# Fitting a minibinder to a deaminase-reductase domain

The target surface covered by this binder runs from a helix bearing aromatic and charged side chains, through the loop that follows it, to a second loop with adjacent phenylalanines. It belongs to a bifunctional deaminase-reductase domain-containing protein from Bacteroidales.

Target sequence: MSKISIITAMTLDGFLPREDEELLKWIRSDKEGFAYWHERNTFTLPVGYSMLELICEKDDKDKFFTYTAEVSDRKGLELLHGLSIYHLIDGIVVYILPVTYGEGLSVSRQLPILYWQLHRSTAFNNGICRLVYHKVLQ

Starting minibinder, 89 residues: GKIVAMRAPAPPKDDGSKEVGLLLILEIPDDYDWEKKKRDFALDLNKKMKDVKTLDELKEFKNSKEFLDALKKYAPEGYKAKVEAEEID

Backbone model:
Amino acid sequence: MSKISIITAMTLDGFLPREDEELLKWIRSDKEGFAYWHERNTFTLPVGYSMLELICEKDDKDKFFTYTAEVSDRKGLELLHGLSIYHLIDGIVVYILPVTYGEGLSVSRQLPILYWQLHRSTAFNNGICRLVYHKVLQ
Amino acid sequence: GKIVAMRAPAPPKDDGSKEVGLLLILEIPDDYDWEKKKRDFALDLNKKMKDVKTLDELKEFKNSKEFLDALKKYAPEGYKAKVEAEEID
């Protein structure tokens, strides 16, 4: 069965980082950032990819592709919304920036409401924490 | 040339062991449209890897004629490849 992971960034308090954040630029350009996960997938999902096709892919017992969906801007939040509604998310990679905004566009509120199992955590010298969560199957 | 990468997961095992797969890193000509070939290659690998489930089996498969012929079918002439068998995060 194919699996879908979102790869996202948020402030410590769960908001979408502004485009001028230097640490967001690092996440987008460094080999330990989003590129690490895109290099370790089968496919990267663009905004607007067919949710029906993904449902079919996940139902196909003989396919076991890994898909990643980058969520780091408003367009990415639209993709997150679709994936969440159709219950398609199997994993979450989150880069937490060491800043609190107090307000803004929420990433955390758009995540599926269920339990997640921490698979791995990494602290980088620039203050970013990367967390890898897998869906708890019950 | 340009560098492209993809992962080809092996079928999951029902015994609780970690999932495994191949990581492929290719150097290909700048003008080669890898994205047009990638889906068919991934599907072909799924078929060829249906019985390949352990890390040791992947290490044997990545050196097999079957795998190398599949890679030559979809990759451009003059490609360079690095293929590793690894556990999946």

All structures, and all gains or losses in binding, are computed rather than measured. Each trial alters the parent sequence, meaning the best design so far, and is compared with it. Replacements are always in the binder.

## Trial 1. Positions 42 and 43

Alanine 42 to tryptophan and leucine 43 to tyrosine alter the first helix. Both original residues rest against target Phe65, and Leu43 also meets target Lys63. The prediction is that binding falls sharply, so the parent sequence stays. No reliable bound arrangement emerges. The aromatic rings probably crowd the interface, though neither can be blamed alone.

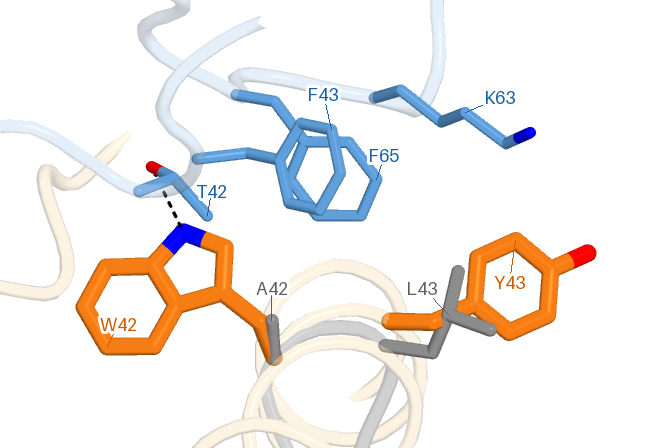
Leucine 43 to tyrosine and alanine 42 to tryptophan, with old side chains gray, new ones orange, and target Thr42, Phe43, Lys63 and Phe65 blue. Each close-up shows one of several predicted models, with close polar atoms joined by dashes; the text goes by what most predictions agree on, which may be fewer bonds.

## Trial 2. Positions 38 and 89

Lysine 38 to leucine accompanies aspartate 89 to glutamine. Helical Lys38 hydrogen-bonds to the target's Thr42 backbone and touches its Phe43. Terminal Asp89 contacts target Tyr36 and Trp37 and forms a salt bridge with Arg120. With both replacements in place, the modelled binder falls far behind the parent sequence and has no dependable placement. Losing polar anchors at either site could be responsible.

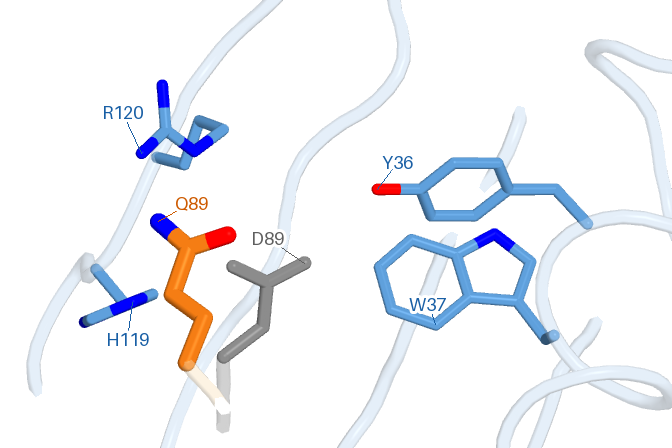
Aspartate 89 to glutamine, with target Tyr36, Trp37 and Arg120.

## Trial 3. Position 46

Asparagine 46 to glycine removes a helix side chain that hydrogen-bonds to the backbone of target Phe64 and lies against Phe64 and Phe65. Carrying glycine, the binder is predicted to bind better and becomes the parent sequence.

Gly46 makes no lasting contact, but binder Pro9 reaches target Phe65 and binder Glu86 pairs with target Arg40, while binder Glu19 loses its salt bridge to target Lys3. The benefit may come from a resettling of the whole interface.

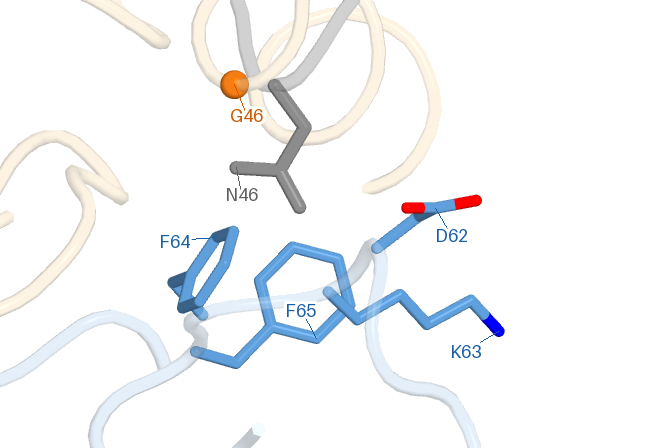
Asparagine 46 to glycine, with target Lys63, Phe64 and Phe65.

## Trial 4. Positions 9 and 42

Proline 9 to valine, in the first strand, accompanies alanine 42 to isoleucine. Both original residues touch target Phe65, and Pro9 also touches target Phe64. The model suggests much lower affinity, with no convincing complex, and the pair is dropped. Lost proline rigidity or added bulk in the helix could each explain this.

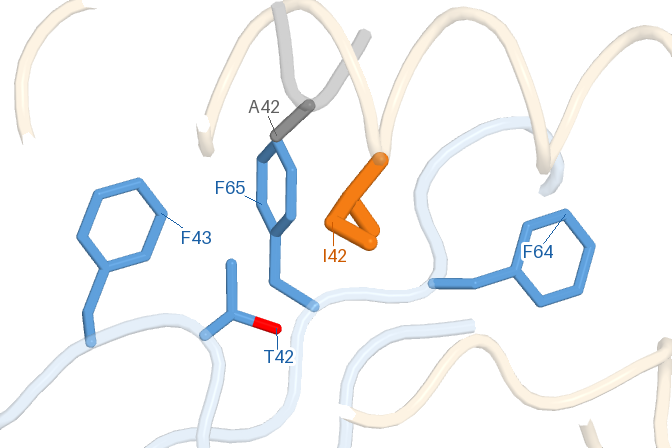
Alanine 42 to isoleucine, with target Thr42, Phe43, Phe64 and Phe65.

## Trial 5. Position 7

Arginine 7 to glutamine changes a first-strand residue that lies against target Arg40 and Asn41 and bonds through its backbone to Asn41 and Thr42. The computed call is that binding goes down, so Arg7 stays. Glutamine keeps those contacts and adds hydrogen bonds to target Thr66 and the Arg40 backbone, so the contacts do not explain the decline.

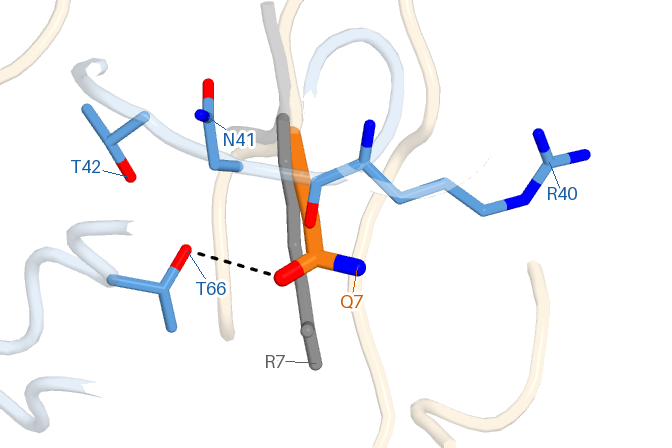
Arginine 7 to glutamine, with target Arg40, Asn41, Thr42 and Thr66.

## Trial 6. Position 9

Proline 9 to lysine replaces the ring resting on target Phe64 and Phe65. With lysine in place, the binder is predicted to underperform the parent sequence badly, and its position becomes uncertain. A flexible, charged chain probably substitutes poorly for a rigid, nonpolar ring beside phenylalanines.

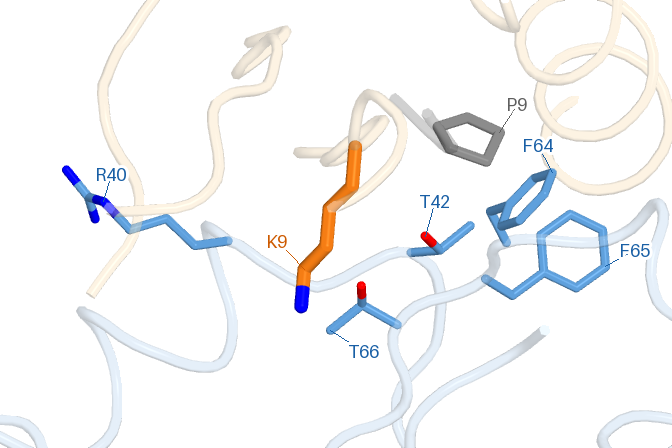
Proline 9 to lysine, overlaid on the parent sequence's pose, with target Phe64, Phe65 and Thr66.

## Trial 7. Position 7

Arginine 7 to glycine removes the side chain lying along target Arg40 and Asn41. Carrying glycine, the binder is expected to bind better, and the replacement is kept.

The backbone bond to target Asn41 survives. Binder Met6 gains a backbone-to-backbone hydrogen bond with target Glu39, which binder Leu23 now touches too. Glycine's conformational freedom may let the strand fit the target's main chain more closely.

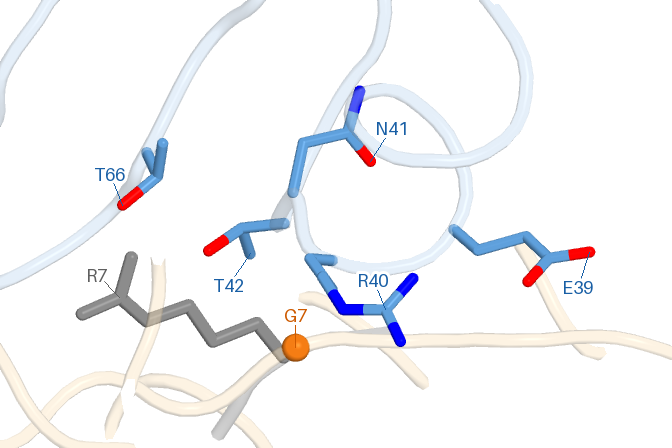
Arginine 7 to glycine, with target Glu39, Arg40 and Asn41.

## Trial 8. Positions 5 and 39

Alanine 5 to serine accompanies arginine 39 to tyrosine. Ala5, in the first strand, touches target Glu39. Helical Arg39 meets the target's Phe43, Tyr49 and Phe65 and pairs with its Glu57, but sits near its positive Lys63. The model suggests higher affinity, and both replacements enter the parent sequence.

Ser5 hydrogen-bonds to the target's Glu39 backbone as the Met6 bond disappears. Tyr39 retains the phenylalanine contacts and hydrogen-bonds to target Lys63, plausibly relieving charge repulsion. Either replacement could supply the gain.

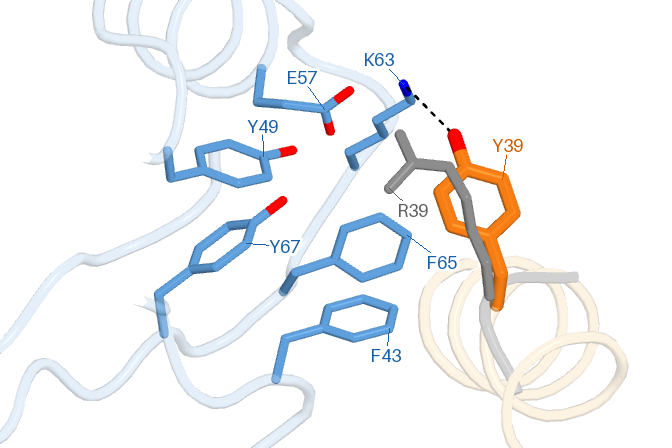
Arginine 39 to tyrosine, with target Phe43, Glu57, Lys63 and Phe65.

## Trial 9. Position 42

Alanine 42 to glycine removes the methyl group resting on target Phe65. Predicted binding is down, and alanine stays. Glycine only grazes the ring, suggesting that the methyl fills useful space, and it may also steady the helix.

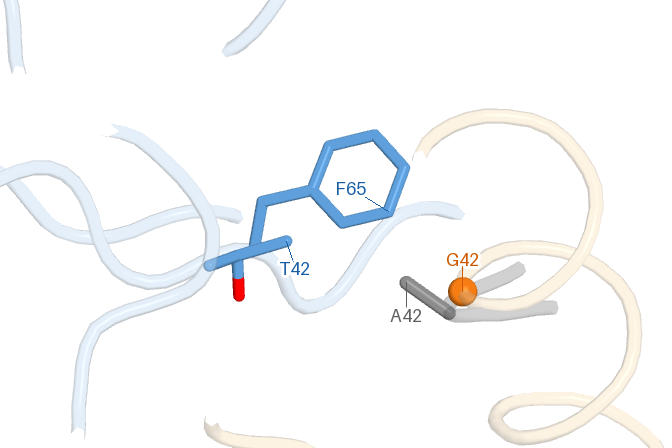
Alanine 42 to glycine, with target Thr42 and Phe65.

## Trial 10. Position 16

Glycine 16 to asparagine alters a loop residue that brushes target His119. With asparagine in place, the modelled binder appears to match the parent sequence, which is retained. Asn16 only skims target Gln117, probably too lightly to contribute.

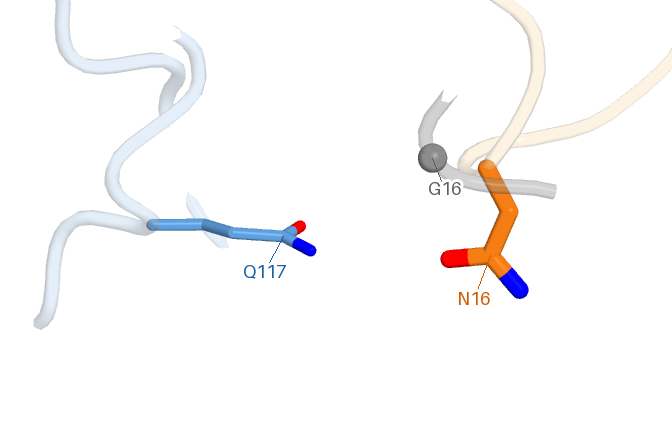
Glycine 16 to asparagine, with target Gln117.

## Trial 11. Position 7

Glycine 7 to glutamate adds an acidic side chain where the backbone pairs with target Asn41. Carrying it, the binder is predicted to bind far worse than the parent sequence and finds no trustworthy docking position. Despite the nearby positive charge of target Arg40, glutamate may disrupt the backbone fit.

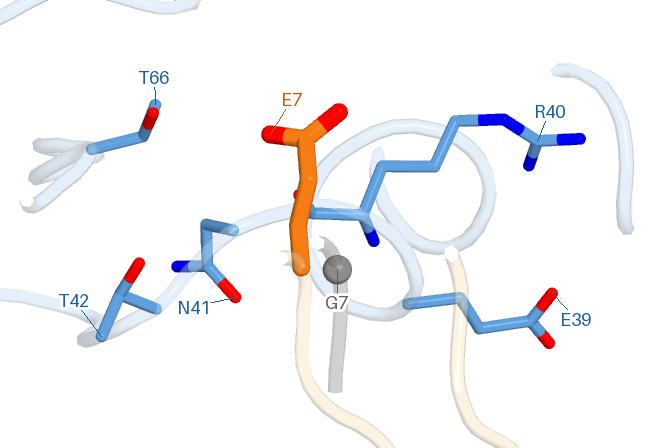
Glycine 7 to glutamate, with target Glu39, Arg40 and Asn41.

## Trial 12. Position 7

Glycine 7 to serine puts a small polar side chain opposite target Asn41. The model suggests that affinity ends up much lower, so glycine stays.

Serine keeps the backbone pairing and touches target Arg40 and Asn41, but binder Leu23 parts from target Glu39 and binder Asp89 loses its bond to target Tyr36. Since even serine is costly, glycine's backbone geometry may matter more than size alone.

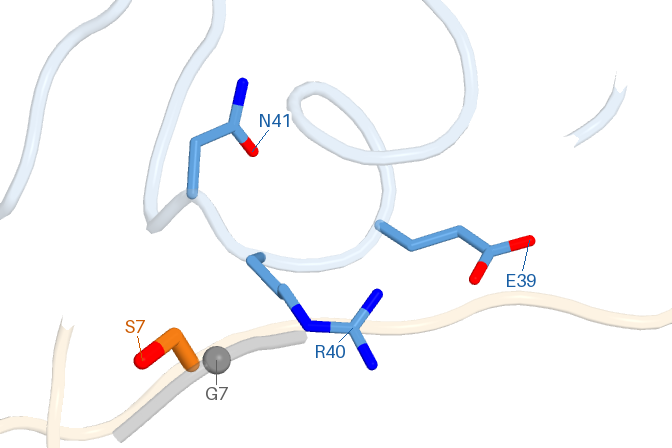
Glycine 7 to serine, with target Glu39, Arg40 and Asn41.

## Trial 13. Position 46

Glycine 46 to asparagine restores the starting residue at a helix site now only grazing target Phe64. The computed call is that binding goes up, and asparagine is carried forward.

Asn46 again bonds to the target's Phe64 backbone and lies against Phe64 and Phe65. Binder Gly7 gains backbone pairing with target Glu39, while Ser5 loses its hydrogen bond there. The contrast with trial 3 suggests that the intervening replacements at positions 5, 7 and 39 change what suits this site.

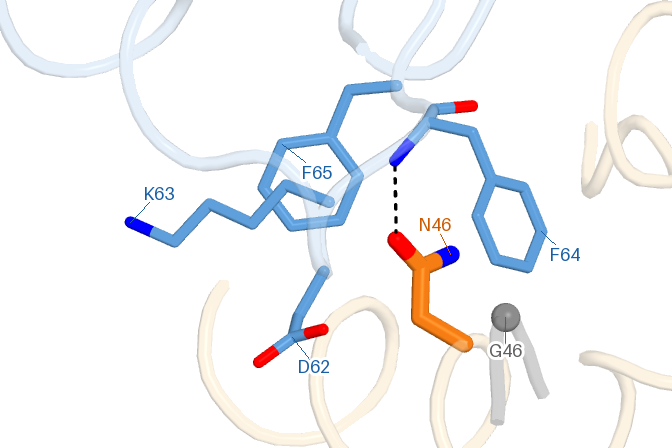
Glycine 46 to asparagine, with target Lys63, Phe64 and Phe65.

## Trial 14. Positions 42 and 46

Alanine 42 to glutamine and asparagine 46 to histidine enlarge helix residues that both touch target Phe65. With these in place, predicted binding falls far below that of the parent sequence.

Both keep their contacts, with Gln42 adding target Thr42 and His46 adding target Lys63. However, binder Asp14 loses its salt bridge to target Lys3, and binder Tyr39 its hydrogen bond to target Glu57. Extra bulk at either site may displace the binder.

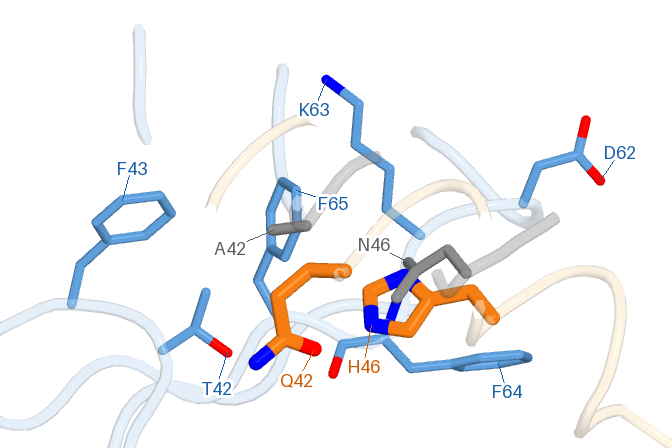
Asparagine 46 to histidine and alanine 42 to glutamine, with target Thr42, Lys63, Phe64 and Phe65.

## Trial 15. Position 87

Glutamate 87 to methionine changes a third-strand residue in faint contact with target Tyr36. Carrying methionine, the binder is expected to bind worse, and glutamate stays. Met87 finds no stable partner, and binder Gly7 and Asp14 lose their bonds to target Glu39 and Lys3, so the effect may be indirect.

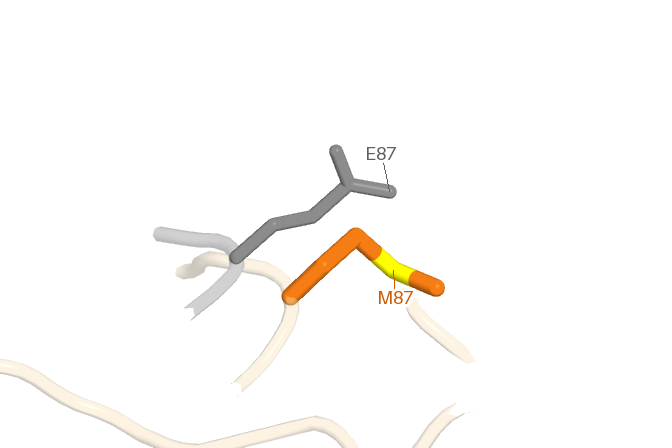
Glutamate 87 to methionine, with no target residue near enough to show.

## Trial 16. Position 9

Proline 9 to aspartate replaces a ring that now lightly touches target Thr42, Phe64 and Thr66. The model suggests lower affinity, so proline remains. Asp9 hydrogen-bonds to target Thr66, but the Gly7 bond to target Glu39 and the Asp14 bridge to target Lys3 vanish. As with lysine, losing proline's rigidity may unsettle the strand and following loop.

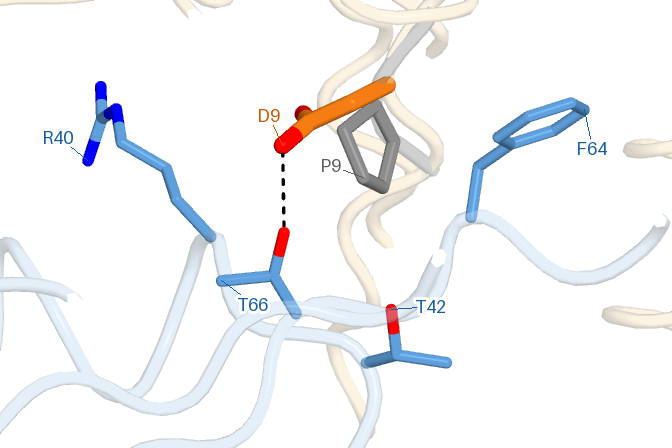
Proline 9 to aspartate, with target Thr42, Phe64 and Thr66.

## Trial 17. Position 16

Glycine 16 to threonine introduces a branched side chain where the loop brushes target His119. Computed binding is down, and glycine stays. Thr16 has no persistent contact, and binder Pro12 and Asp14 lose their interactions with target Lys3. Since asparagine is tolerated, branching next to the backbone may be what distorts the loop.

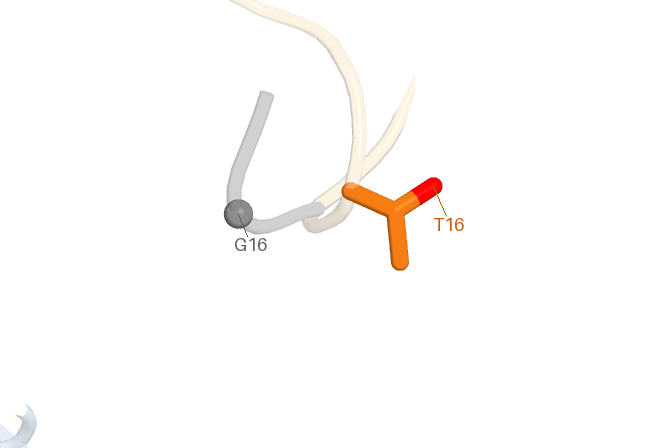
Glycine 16 to threonine, with no target residue near enough to show.

## Trial 18. Position 89

Aspartate 89 to tyrosine changes the terminal residue, which now forms salt bridges with target Arg120 and Arg130 and touches Tyr36 and Trp37. With tyrosine in place, the binder is predicted to roughly match the parent sequence, which is retained. Tyr89 lies against target Tyr36, Trp37 and Arg120, so aromatic packing may offset the lost charge pairing.

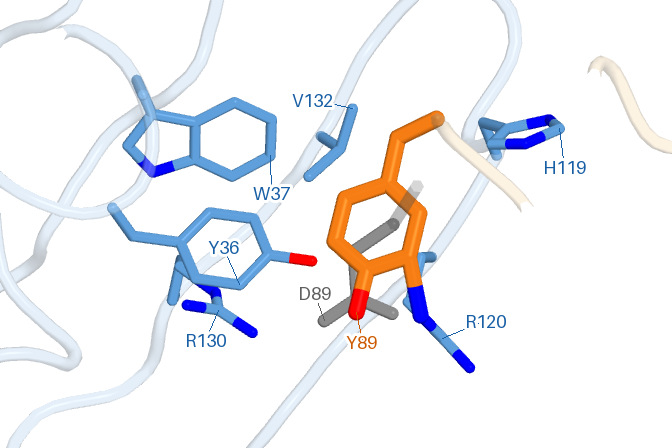
Aspartate 89 to tyrosine, with target Tyr36, Trp37, Arg120 and Arg130.

## Trial 19. Positions 7 and 46

Glycine 7 to glutamine accompanies asparagine 46 to serine. Gly7 pairs with the target backbone at Glu39 and Asn41, while Asn46 engages target Phe64 and Phe65. Carrying both replacements, the binder is predicted to bind worse, and neither is kept.

Gln7 gains hydrogen bonds to target Arg40, Thr42 and Thr66 but loses the Glu39 pairing. Ser46 holds target Phe64 but no longer reaches Phe65. Either loss could matter.

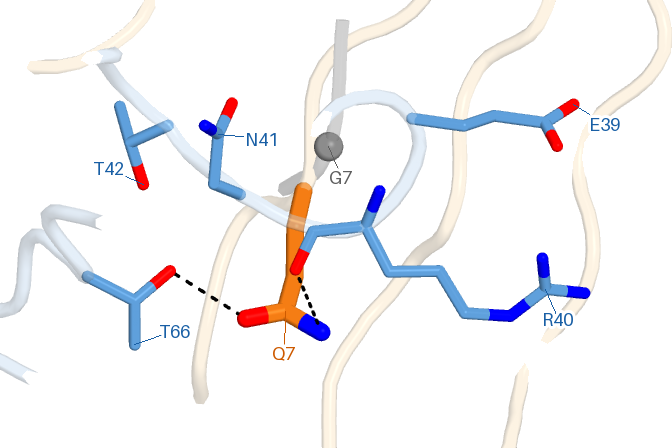
Glycine 7 to glutamine, with target Glu39, Arg40, Asn41, Thr42 and Thr66.

## The resulting design

The best design comes from trial 13 and differs from the start by alanine 5 to serine, arginine 7 to glycine and arginine 39 to tyrosine. It is predicted to bind far better than the starting minibinder, with a confidently modelled interface.

Final sequence: GKIVSMGAPAPPKDDGSKEVGLLLILEIPDDYDWEKKKYDFALDLNKKMKDVKTLDELKEFKNSKEFLDALKKYAPEGYKAKVEAEEID

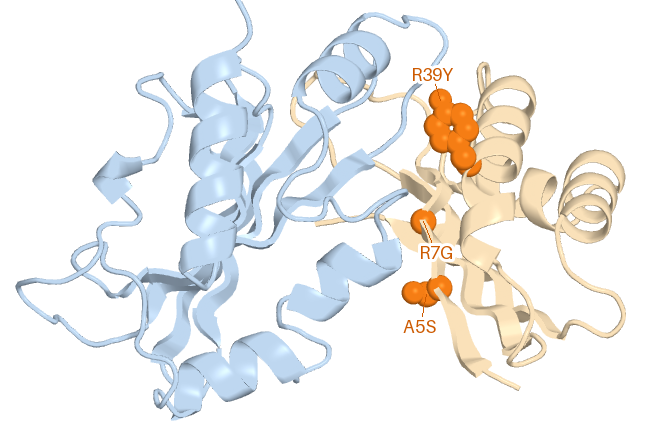
The final complex, with the target pale blue, the binder pale orange and side chains that differ from the start as orange spheres.

## What this target wants from a binder

Along target Glu39 to Asn41, the predictions favor backbone pairing, with glycine at binder position 7 and proline at position 9. Every alternative tried at these sites fares worse, even when it adds hydrogen bonds.

Against target Phe43, Phe64 and Phe65, they favor a closely fitted helix bearing Lys38, Tyr39, Ala42, Leu43 and Asn46. Lysine and asparagine bond to the target backbone, while the others cover the aromatic surface. Tyrosine's advantage is seen only together with Ser5, and asparagine's depends on the surrounding sequence. Position 42 is best left as alanine: glycine does worse, and larger residues, tested only in pairs, always accompany large predicted losses.

At the edges, the favored design sets binder Asp14 against target Lys3, Glu86 against target Arg40, and Asp89 against target Arg120 and Arg130, although tyrosine serves about equally at position 89. The predictions argue chiefly against a side chain at position 7, charge at position 9, threonine at position 16 and extra bulk around position 42.